Target, a dUTP diphosphatase from Mycoplasma (the sequence may be one domain of it): MKLSELLQYQKELDEKVLEKQFSSLDEFSLLLARKTALVVEFFEFLNETLLFKYWTKKEIKLENLKEEFIDIVHFTLSLCLIYKKEEEAEKCILGTSREGGSNLYVLAREDNKLRTELLHISYSWMASIHEAIQEKNFKEWLGWLSWISVLMNLKGEEIKENYLSKWKINFDRLESNS
Starting binder, a 76-residue minibinder: SREEVADALLDEMVENAGSMTDEEVKEVIDELKSAGYSKLEIKELIPKLLVKGADSGADSDDMYDLAERIFLLLLQ

Computed backbone of the complex, before any changes:
């Protein structure tokens, strides 16, 4: 699924927020708030992977993991619009069309070697996230996003359906708060 | 520089994405190691490989297959 397929939806949502005056932030402060939100959702995604939680043996809640990934997609799209990276979003593919495969984060719960490798790469992403989400590096962030969708073994249709479901909830909330 | 070597190797992988054997992928991994890349640093190149594939108009399933093969071969 092309990330650009979601841009018009995100544009409508972001414009509705401004129309309803839910933000009193100036343009620069709004950009910083959007970056902060993306960083928060990335760490919430890492929380759901359980990779660093050596003190627990609980199972991954797959629907929670997917939800946090979709939240990353939402704020990535907001930055994409602010940075005017529509052409890059047209080339960014999320999710696989291949049949079979496995969610590697789920498999890592029973495979310590895989868990160690995913933990190492997750630390690298965390350590570099501020630089990775800057306008000048934003194409590389889209590469990370695409790679996460592969590691999760998500279908493009799944990603689109979950995005639109959350988009509609958010949009309806804004409409009712007029 | 090792960055120039990596850039050339990633371009070669994109050009051959639909036709590379596991042995050929292992050869690229070995060349990256010889250039001074650790296993972790090679995994960090995977997002850049995907970007290069997208910029070139390469088939996304071929690129995803290649990325997964690199990652899984590095587990060994």
């Amino acid at each position: 699924m092309k990330l650009s397929e979601l841009l018009q939806y995100q544009k409508e949502l972001d414009e509705k927020v401004l129309e309803k005056q839910f933000s009193s932030l100036d343009e620069f402060s709004l950009l910083l708030a959007r970056k902060t939100a993306l960083v928060v959702e990335f760490f919430e995604f890492l929380n759901e992977t359980l990779l660093f939680k050596y003190w627990t043996k609980k199972e991954i809640k797959l629907e929670n993991l997917k939800e946090e990934f979709i939240d990353i997609v939402h704020f990535t799209l907001s930055l994409c619009l602010i940075y005017k990276k529509e052409e890059e979003a047209e080339k960014c593919i999320l999710g696989t069309s291949r049949e079979g495969g496995s969610n590697l984060y789920v498999l890592a719960r029973e495979d310590n070697k895989l868990r160690t490798e995913l933990l190492h790469i997750s630390y690298s992403w965390m350590a570099s996230i501020h630089e990775a989400i800057q306008e000048k590096n934003f194409k590389e962030w889209l590469g990370w996003l695409s790679w996460i969708s592969v590691l999760m073994n998500l279908k493009g249709e799944e990603i689109k359906e979950n995005y639109l479901s959350k988009w509609k909830i958010n949009f309806d909330r804004l409409e009712s708060n007029s | 520089s090792r960055e120039e070597v990596a850039d050339a190797l990633l371009d070669e992988m994109v050009e051959n994405a639909g036709s590379m054997t596991d042995e050929e992928v292992k050869e690229v991994i070995d060349e990256l190691k010889s250039a001074g890349y650790s296993k972790l640093e090679i995994k960090e190149l995977i997002p850049k490989l995907l970007v290069k594939g997208a910029d070139s108009g390469a088939d996304s399933d071929d690129m995803y297959d290649l990325a997964e093969r690199i990652f899984l071969l590095l587990l060994q």

dUTP diphosphatases break down dUTP, which helps keep uracil out of DNA. No laboratory measurements went into these notes: the structures and the judgments of binding alike were computed predictions.

The modelled site on the target was mostly helical. Its greasy part included L104, L114, L118, I121, W144, W147, V150 and L151. Charged residues stood around it: E117 and E140 were negative, while K91, R98, K113 and K139 were positive. A loop carrying I93, T96, S97 and R98 completed the surface.

The binder met this site with its third and fourth helices. On helix 3, K43 formed a salt bridge with target E117, P47 lay against G143, W144 and W147, and D55 paired with K139. On helix 4, Y64 reached the I93–T96 loop, D65 and E68 formed salt bridges with R98, and F71 sat among the greasy residues. Each step below was compared with the incumbent, the best design up to that point.

## Step 1: F71R

This substitution changed a residue near the end of helix 4. In the starting design, the aromatic ring of F71 touched target L104, L114, L118 and W147. Arginine replaced it with a long, positively charged chain.

Predicted binding was sharply reduced, and F71 stayed. The model no longer placed the binder reliably, so there were no new contacts to read. A likely reason is that a charge was poorly suited to such a greasy pocket.

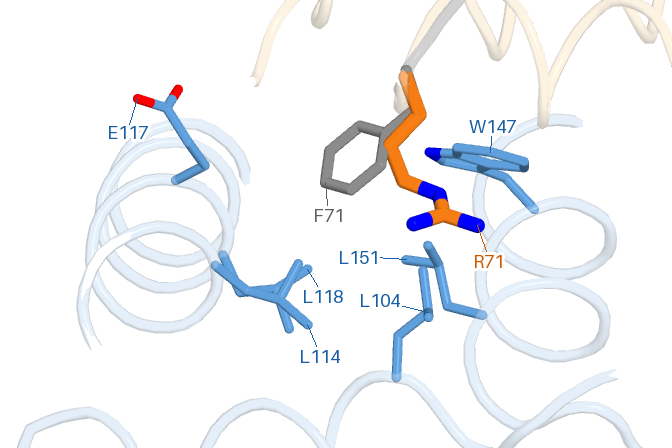
Close-up of F71R, with the old side chain in gray, the new one in orange, and target residues L104, L114, E117, L118, W147 and L151 in blue; the variant is laid onto the earlier design's pose. These views use one predicted model apiece and draw its polar contacts as dashes; the text goes by what most predictions agree on, which may be fewer bonds.

## Step 2: Y64Q

Y64, on helix 4, faced the target loop. It hydrogen-bonded to the backbone of I93 and to S146, and it also touched I93, T96 and V150. Glutamine was smaller and had no ring, but it could still hydrogen-bond.

Predicted binding was improved, and Q64 was carried forward. The new side chain hydrogen-bonded to the backbone of G95 and to T96, and it kept contact with T96 and V150. It gave up I93 and S146. This exchange of contacts did not by itself explain the gain.

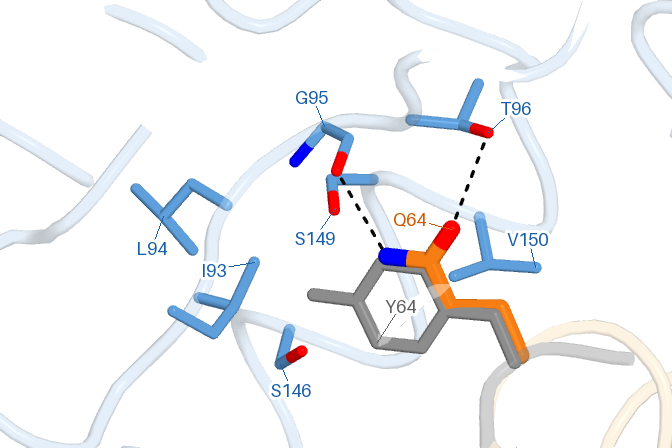
Close-up of Y64Q with target residues I93, L94, G95, T96, S146, S149 and V150.

## Step 3: A67M

A67 sat on helix 4 between positions 64 and 71, with its small methyl group against target W147. Methionine was also nonpolar, but much longer.

Predicted binding was sharply reduced, and the incumbent kept A67. M67 still touched W147 and added V150, yet contacts elsewhere were lost: L40 with I121, L50 with S146, and the Q64 hydrogen bond to T96. The longer chain may have been too bulky for this spot, disturbing its neighbors more than its own added contact helped.

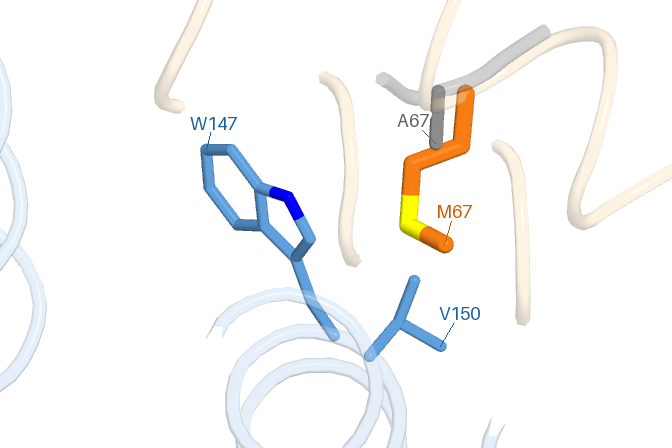
Close-up of A67M with target residues W147 and V150.

## Step 4: V51Q + D61Q + Q64Y

Three positions changed together. V51, on helix 3, had rested on target K139. D61, at the start of helix 4, hydrogen-bonded to S97 and touched R98. Q64 held the G95–T96 stretch and V150, and this step returned it to tyrosine.

Predicted binding was sharply reduced, and none of the three was kept. The binder was not placed reliably, so no new contacts could be read. D61Q removed a negative charge near R98, which may have hurt, but the step could not separate the three effects.

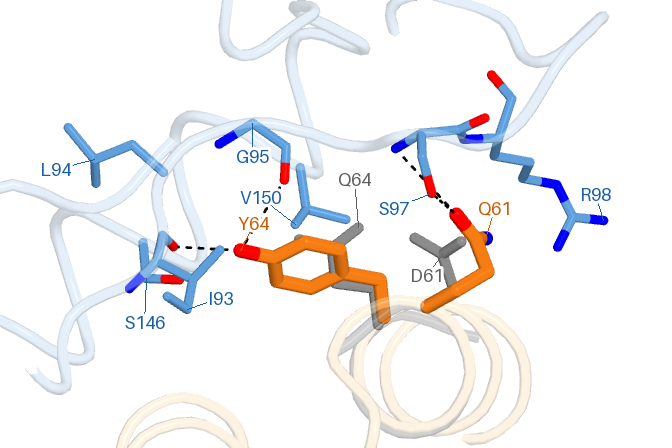
Close-up of Q64Y and D61Q with target residues I93, L94, G95, S97, R98, S146 and V150.

## Step 5: F71H

Position 71 was changed again, this time to histidine, a smaller and more polar ring. In the incumbent, F71 touched target L104, L114, E117, L118 and W147.

Predicted binding was sharply reduced, and F71 remained. Again the model gave no dependable placement. Histidine kept an aromatic ring but brought polarity into a mostly greasy pocket, which probably counted against it.

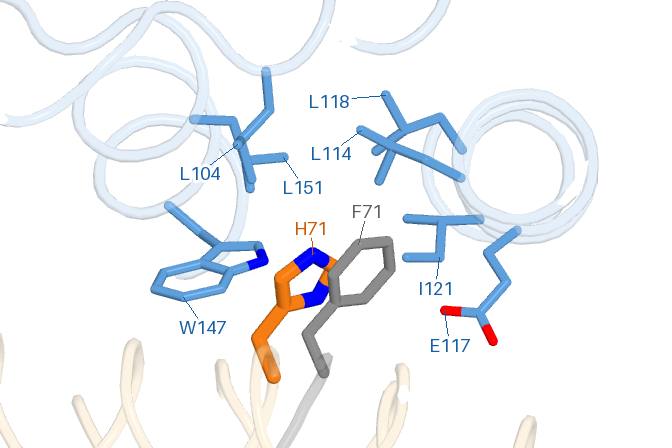
Close-up of F71H with target residues L104, L114, E117, L118, I121, W147 and L151.

## Step 6: P47S

P47, in the middle of helix 3, lay against target G143, W144 and W147. Serine was smaller and carried a hydroxyl group.

Predicted binding was sharply reduced, and P47 stayed in the incumbent. S47 hydrogen-bonded to the backbone of E140 and W144 and still touched G143 and W144, but it lost W147. Elsewhere, the backbone of Q76 gained a hydrogen bond to K113, while L50 lost S146. The new hydrogen bonds apparently did not make up for the lost nonpolar contact with the tryptophan.

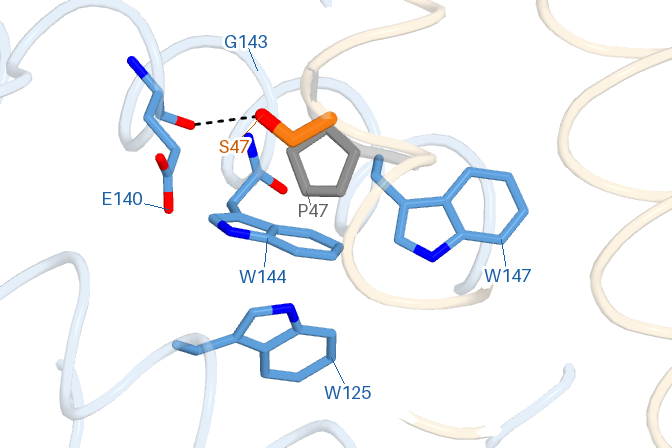
Close-up of P47S with target residues W125, E140, G143, W144 and W147.

## Step 7: F71Y

Tyrosine was the closest relative of phenylalanine tried at position 71, differing by one hydroxyl group. F71 still touched target L104, L114, E117, L118 and W147.

Predicted binding was sharply reduced, and the incumbent was unchanged. Y71 kept all of those neighbors except E117. Away from the substitution, E44 lost its contact with S124, and Q64 lost its hydrogen bond to T96. The added hydroxyl may have been unwelcome among greasy side chains, though the contacts alone did not account for so large a drop.

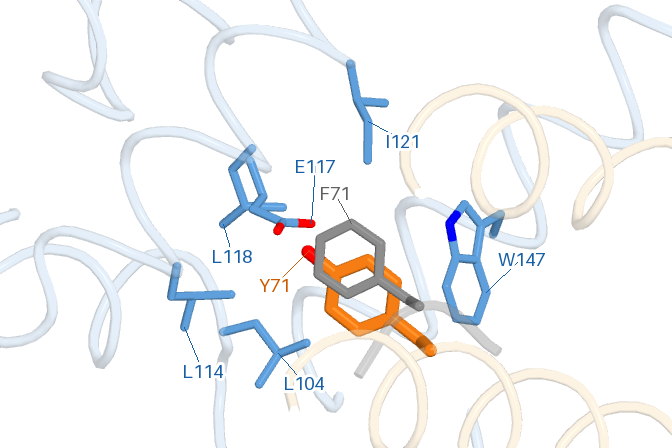
Close-up of F71Y with target residues L104, L114, E117, L118, I121 and W147.

## Step 8: D61L

D61 was changed alone here. Its side chain hydrogen-bonded to target S97 and touched R98. Leucine was of similar size but had neither charge nor hydrogen-bonding groups.

Predicted binding was essentially unchanged, so D61 was retained. L61 still touched R98 but lost the hydrogen bond to S97. In this background, that bond seemed to contribute little.

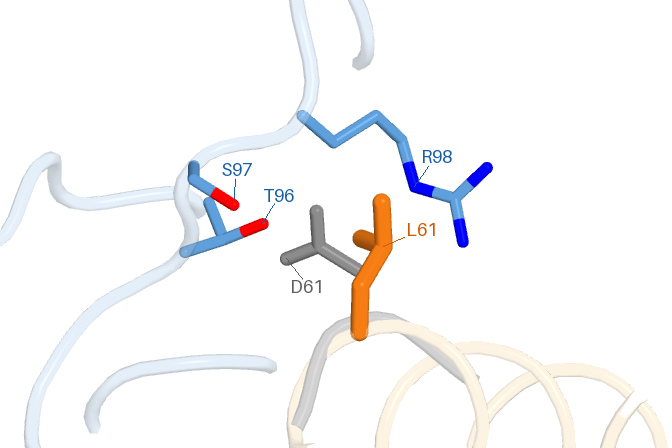
Close-up of D61L with target residues T96, S97 and R98.

## Step 9: L75I

L75 sat near the end of helix 4. Its backbone hydrogen-bonded to target K113, and its side chain touched K113, L114 and E117. Isoleucine had the same atoms in a different branching pattern.

Predicted binding was improved, and I75 joined Q64 in the incumbent. The backbone hydrogen bond remained, as did the contacts with L114 and E117, while the side-chain contact with K113 was lost. K43 gained a hydrogen bond to the backbone of E117. The changed branching may have suited the surface slightly better, but the contacts gave only a partial explanation.

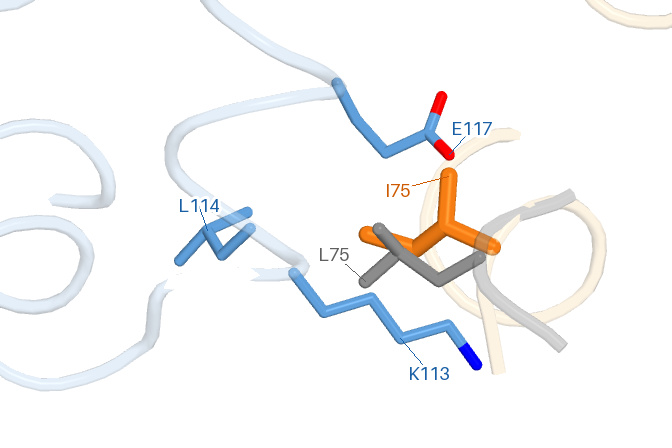
Close-up of L75I with target residues K113, L114 and E117.

## Step 10: F71Y

The tyrosine substitution was repeated now that I75 was present. In this incumbent, F71 had a fuller set of neighbors: target L104, L114, E117, L118, I121, W147 and L151.

Predicted binding was sharply reduced, and F71 was kept. Y71 lost E117 and L151. D55 gained a salt bridge with K91, but K39 lost its salt bridge with E117, and K43 lost its hydrogen bond to the E117 backbone. As before, the polar hydroxyl was the likeliest problem.

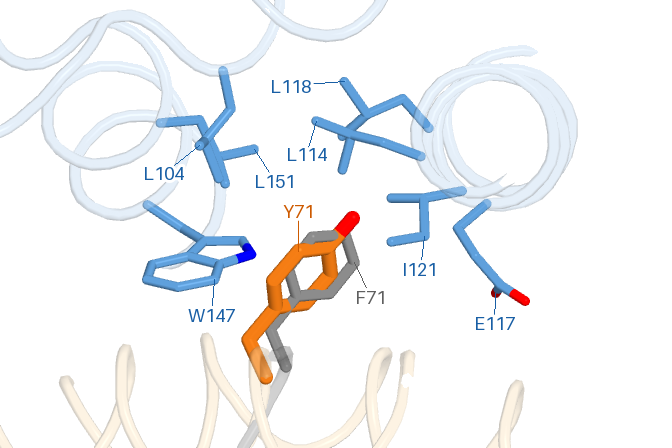
Close-up of F71Y with target residues L104, L114, E117, L118, I121, W147 and L151.

## Step 11: K43E + D61E + F71H

K43, on helix 3, bonded to target E117 through both a salt bridge and a backbone hydrogen bond, and it touched I121. D61 hydrogen-bonded to S97. F71 filled the greasy pocket. The step reversed the charge at 43, lengthened the acid at 61 and put histidine at 71.

Predicted binding was sharply reduced, and all three were dropped. E43 made only slight contact with I121 and W147, E61 had no steady partner, and H71 kept just L104 and W147. L50 also lost S146 and W147. Placing a negative charge at 43 near E117 would be expected to hurt, but the damage could not be divided among the substitutions.

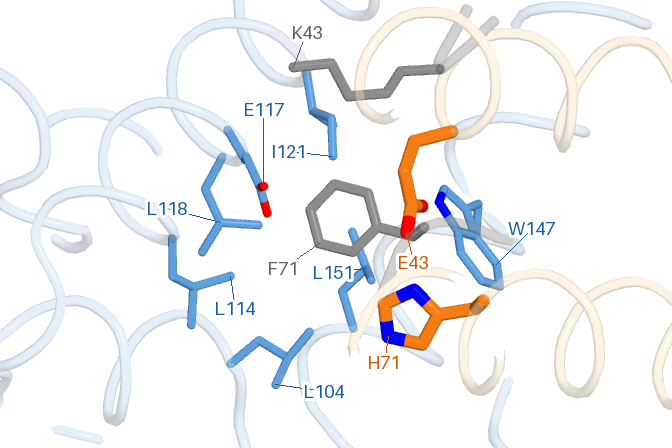
Close-up of F71H and K43E with target residues L104, L114, E117, L118, I121, W147 and L151.

## Step 12: K43I

This step changed K43 alone. The lysine held target E117 by a salt bridge and a backbone hydrogen bond, with its chain against I121. Isoleucine was nonpolar and uncharged.

Predicted binding was reduced, and K43 stayed. I43 kept the contact with I121 but lost both bonds to E117. The loss of the positive charge opposite that glutamate was the likely cause.

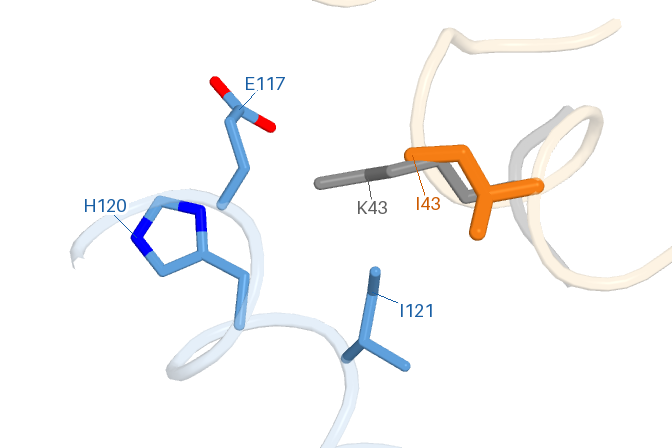
Close-up of K43I with target residues E117, H120 and I121.

## Step 13: L40I + V51N + Q64A

L40, on helix 3, touched target H120. V51 rested on K139. Q64 hydrogen-bonded to the backbone of G95 and touched T96 and V150. The new residues were a branched isoleucine, a polar asparagine and a small alanine.

Predicted binding was improved, and I40, N51 and A64 were all carried forward. N51 hydrogen-bonded to the backbone of K139 and G143 and still touched K139. A64 kept only V150, and I40 had slight contact with H120 and S124. K43 exchanged its hydrogen bond to the E117 backbone for one to H120, while D61 gained one to the S97 backbone. The bonds from N51 were a plausible source of the gain, but the three were never tested apart.

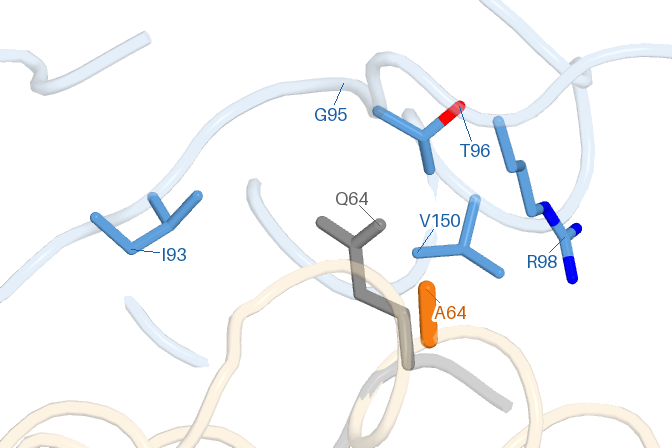
Close-up of Q64A with target residues I93, G95, T96, R98 and V150.

## Step 14: K39R + E44A + A67Q

K39 formed a salt bridge with target E117. E44 hydrogen-bonded to S124. A67 lay against W147. The substitutions kept the charge at 39, removed it at 44 and put a longer polar chain at 67.

Predicted binding was sharply reduced, and the incumbent stood. R39 kept its salt bridge, A44 had only slight contact with S124, and Q67 hydrogen-bonded to W147 while also touching V150. K43 lost H120, L50 lost S146, and A54 lost K91. The larger side chain at 67 may have been costly, as methionine had been, but the combination left this unsettled.

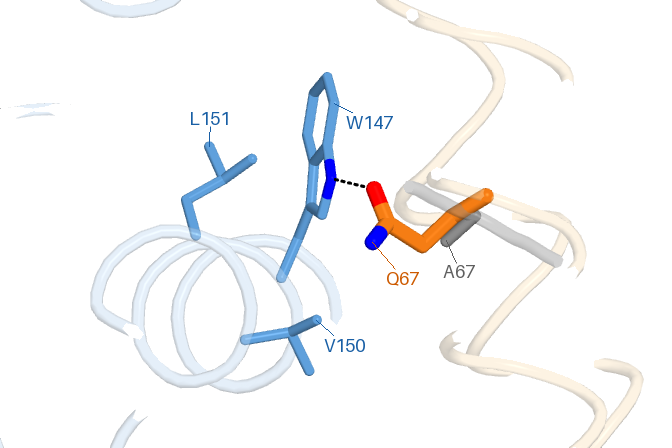
Close-up of A67Q with target residues W147, V150 and L151.

## Step 15: D55E

D55, at the end of helix 3, formed a salt bridge with target K139. Glutamate carried the same charge on a longer chain.

Predicted binding was essentially unchanged, and D55 was retained. E55 kept the salt bridge and added contact with K91, while N51 lost its contact with K139. Keeping the negative charge probably explained why so little changed.

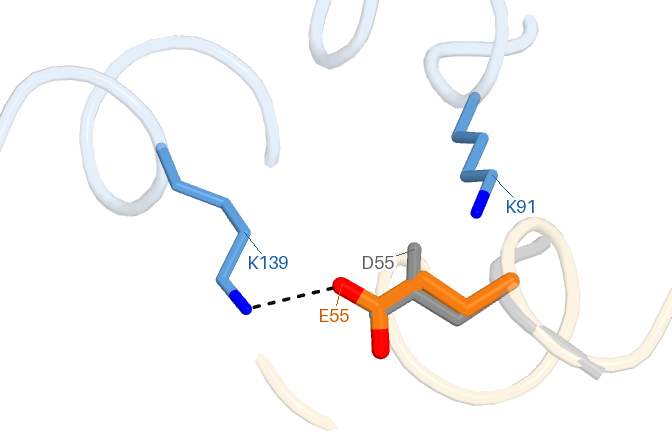
Close-up of D55E with target residues K91 and K139.

## Step 16: K43R + D61G + A64Q

K43 paired with target E117, hydrogen-bonded to H120 and touched I121. D61 hydrogen-bonded to S97 and to the backbone of S97 and R98. A64 touched V150. Here the charge at 43 was kept, the side chain at 61 was removed, and glutamine returned at 64.

Predicted binding was reduced, and none was adopted. R43 kept E117 and I121 but lost H120. G61 had only slight contact with S97. Q64 hydrogen-bonded to the backbone of G95 and S97, and the backbone bond from I75 to K113 disappeared. Losing D61's hydrogen bonds may have contributed, but no single substitution could be blamed.

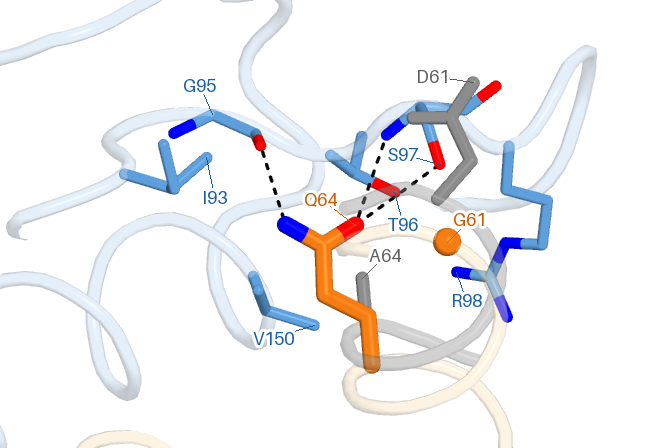
Close-up of A64Q and D61G with target residues I93, G95, T96, S97, R98 and V150.

## Step 17: E44Q + P47A + A64G

E44 hydrogen-bonded to target S124, P47 lay against G143, W144 and W147, and A64 touched V150. The substitutions removed the charge at 44 and trimmed the side chains at 47 and 64.

Predicted binding was sharply reduced, and the incumbent held. Q44 kept its hydrogen bond and contact with S124. A47 lost W147, as serine had at the same position, and G64 made only slight contact with V150. K43 also lost H120, and A54 lost K91. Less nonpolar contact was a reasonable explanation, though the separate shares remained unknown.

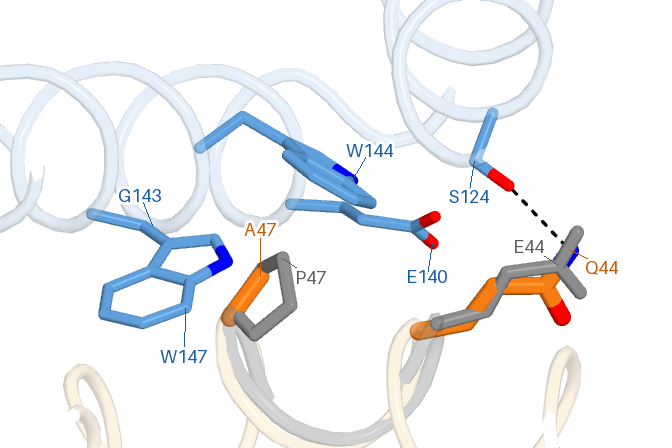
Close-up of P47A and E44Q with target residues S124, E140, G143, W144 and W147.

## The overall best

The best design was the incumbent from step 13, carrying L40I, V51N, Y64A, L75I and the original F71. Its predicted binding was far better than that of the starting design, and its modelled interface was confident.

Final binder: SREEVADALLDEMVENAGSMTDEEVKEVIDELKSAGYSKIEIKELIPKLLNKGADSGADSDDMADLAERIFLLLIQ

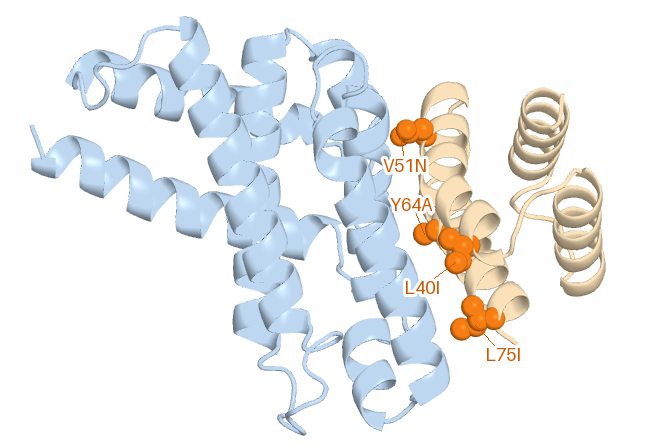
The whole final complex, with the target in pale blue, the binder in pale orange, and the side chains that differ from the start as orange spheres.

## What this target wanted from a binder

The predictions most consistently favored phenylalanine at 71, set among target L104, L114, L118, I121, W147 and L151. Arginine, histidine and tyrosine each failed there alone, so polar or charged groups were best avoided. At 47, proline against W144 and W147 was favored. Serine did badly alone and alanine did badly in a combination, both without the W147 contact.

At 67, the predictions favored a small residue. Methionine was harmful alone, and glutamine appeared in a combination that failed. At 75, isoleucine was preferred to leucine.

Position 43 called for a positive charge facing E117. Isoleucine weakened predicted binding, and glutamate was part of a failed combination. Arginine kept the salt bridge, but its own effect was unclear. At 55, either acid served opposite K139. D65 and E68 faced R98 with suitable charges, but neither was tested.

Other positions deserved more caution. At 64, glutamine improved on tyrosine, and alanine later arrived in a successful combination, so a large aromatic ring was not needed. Asparagine at 51 and isoleucine at 40 came with that same combination, and their separate value was unknown. At 61, leucine matched aspartate in an earlier background, while the other replacements were tried only in combinations that failed.

Overall, the predictions favored a nonpolar core around W147, charges opposite to those of the target at its edges, and no added bulk where the helices sat close.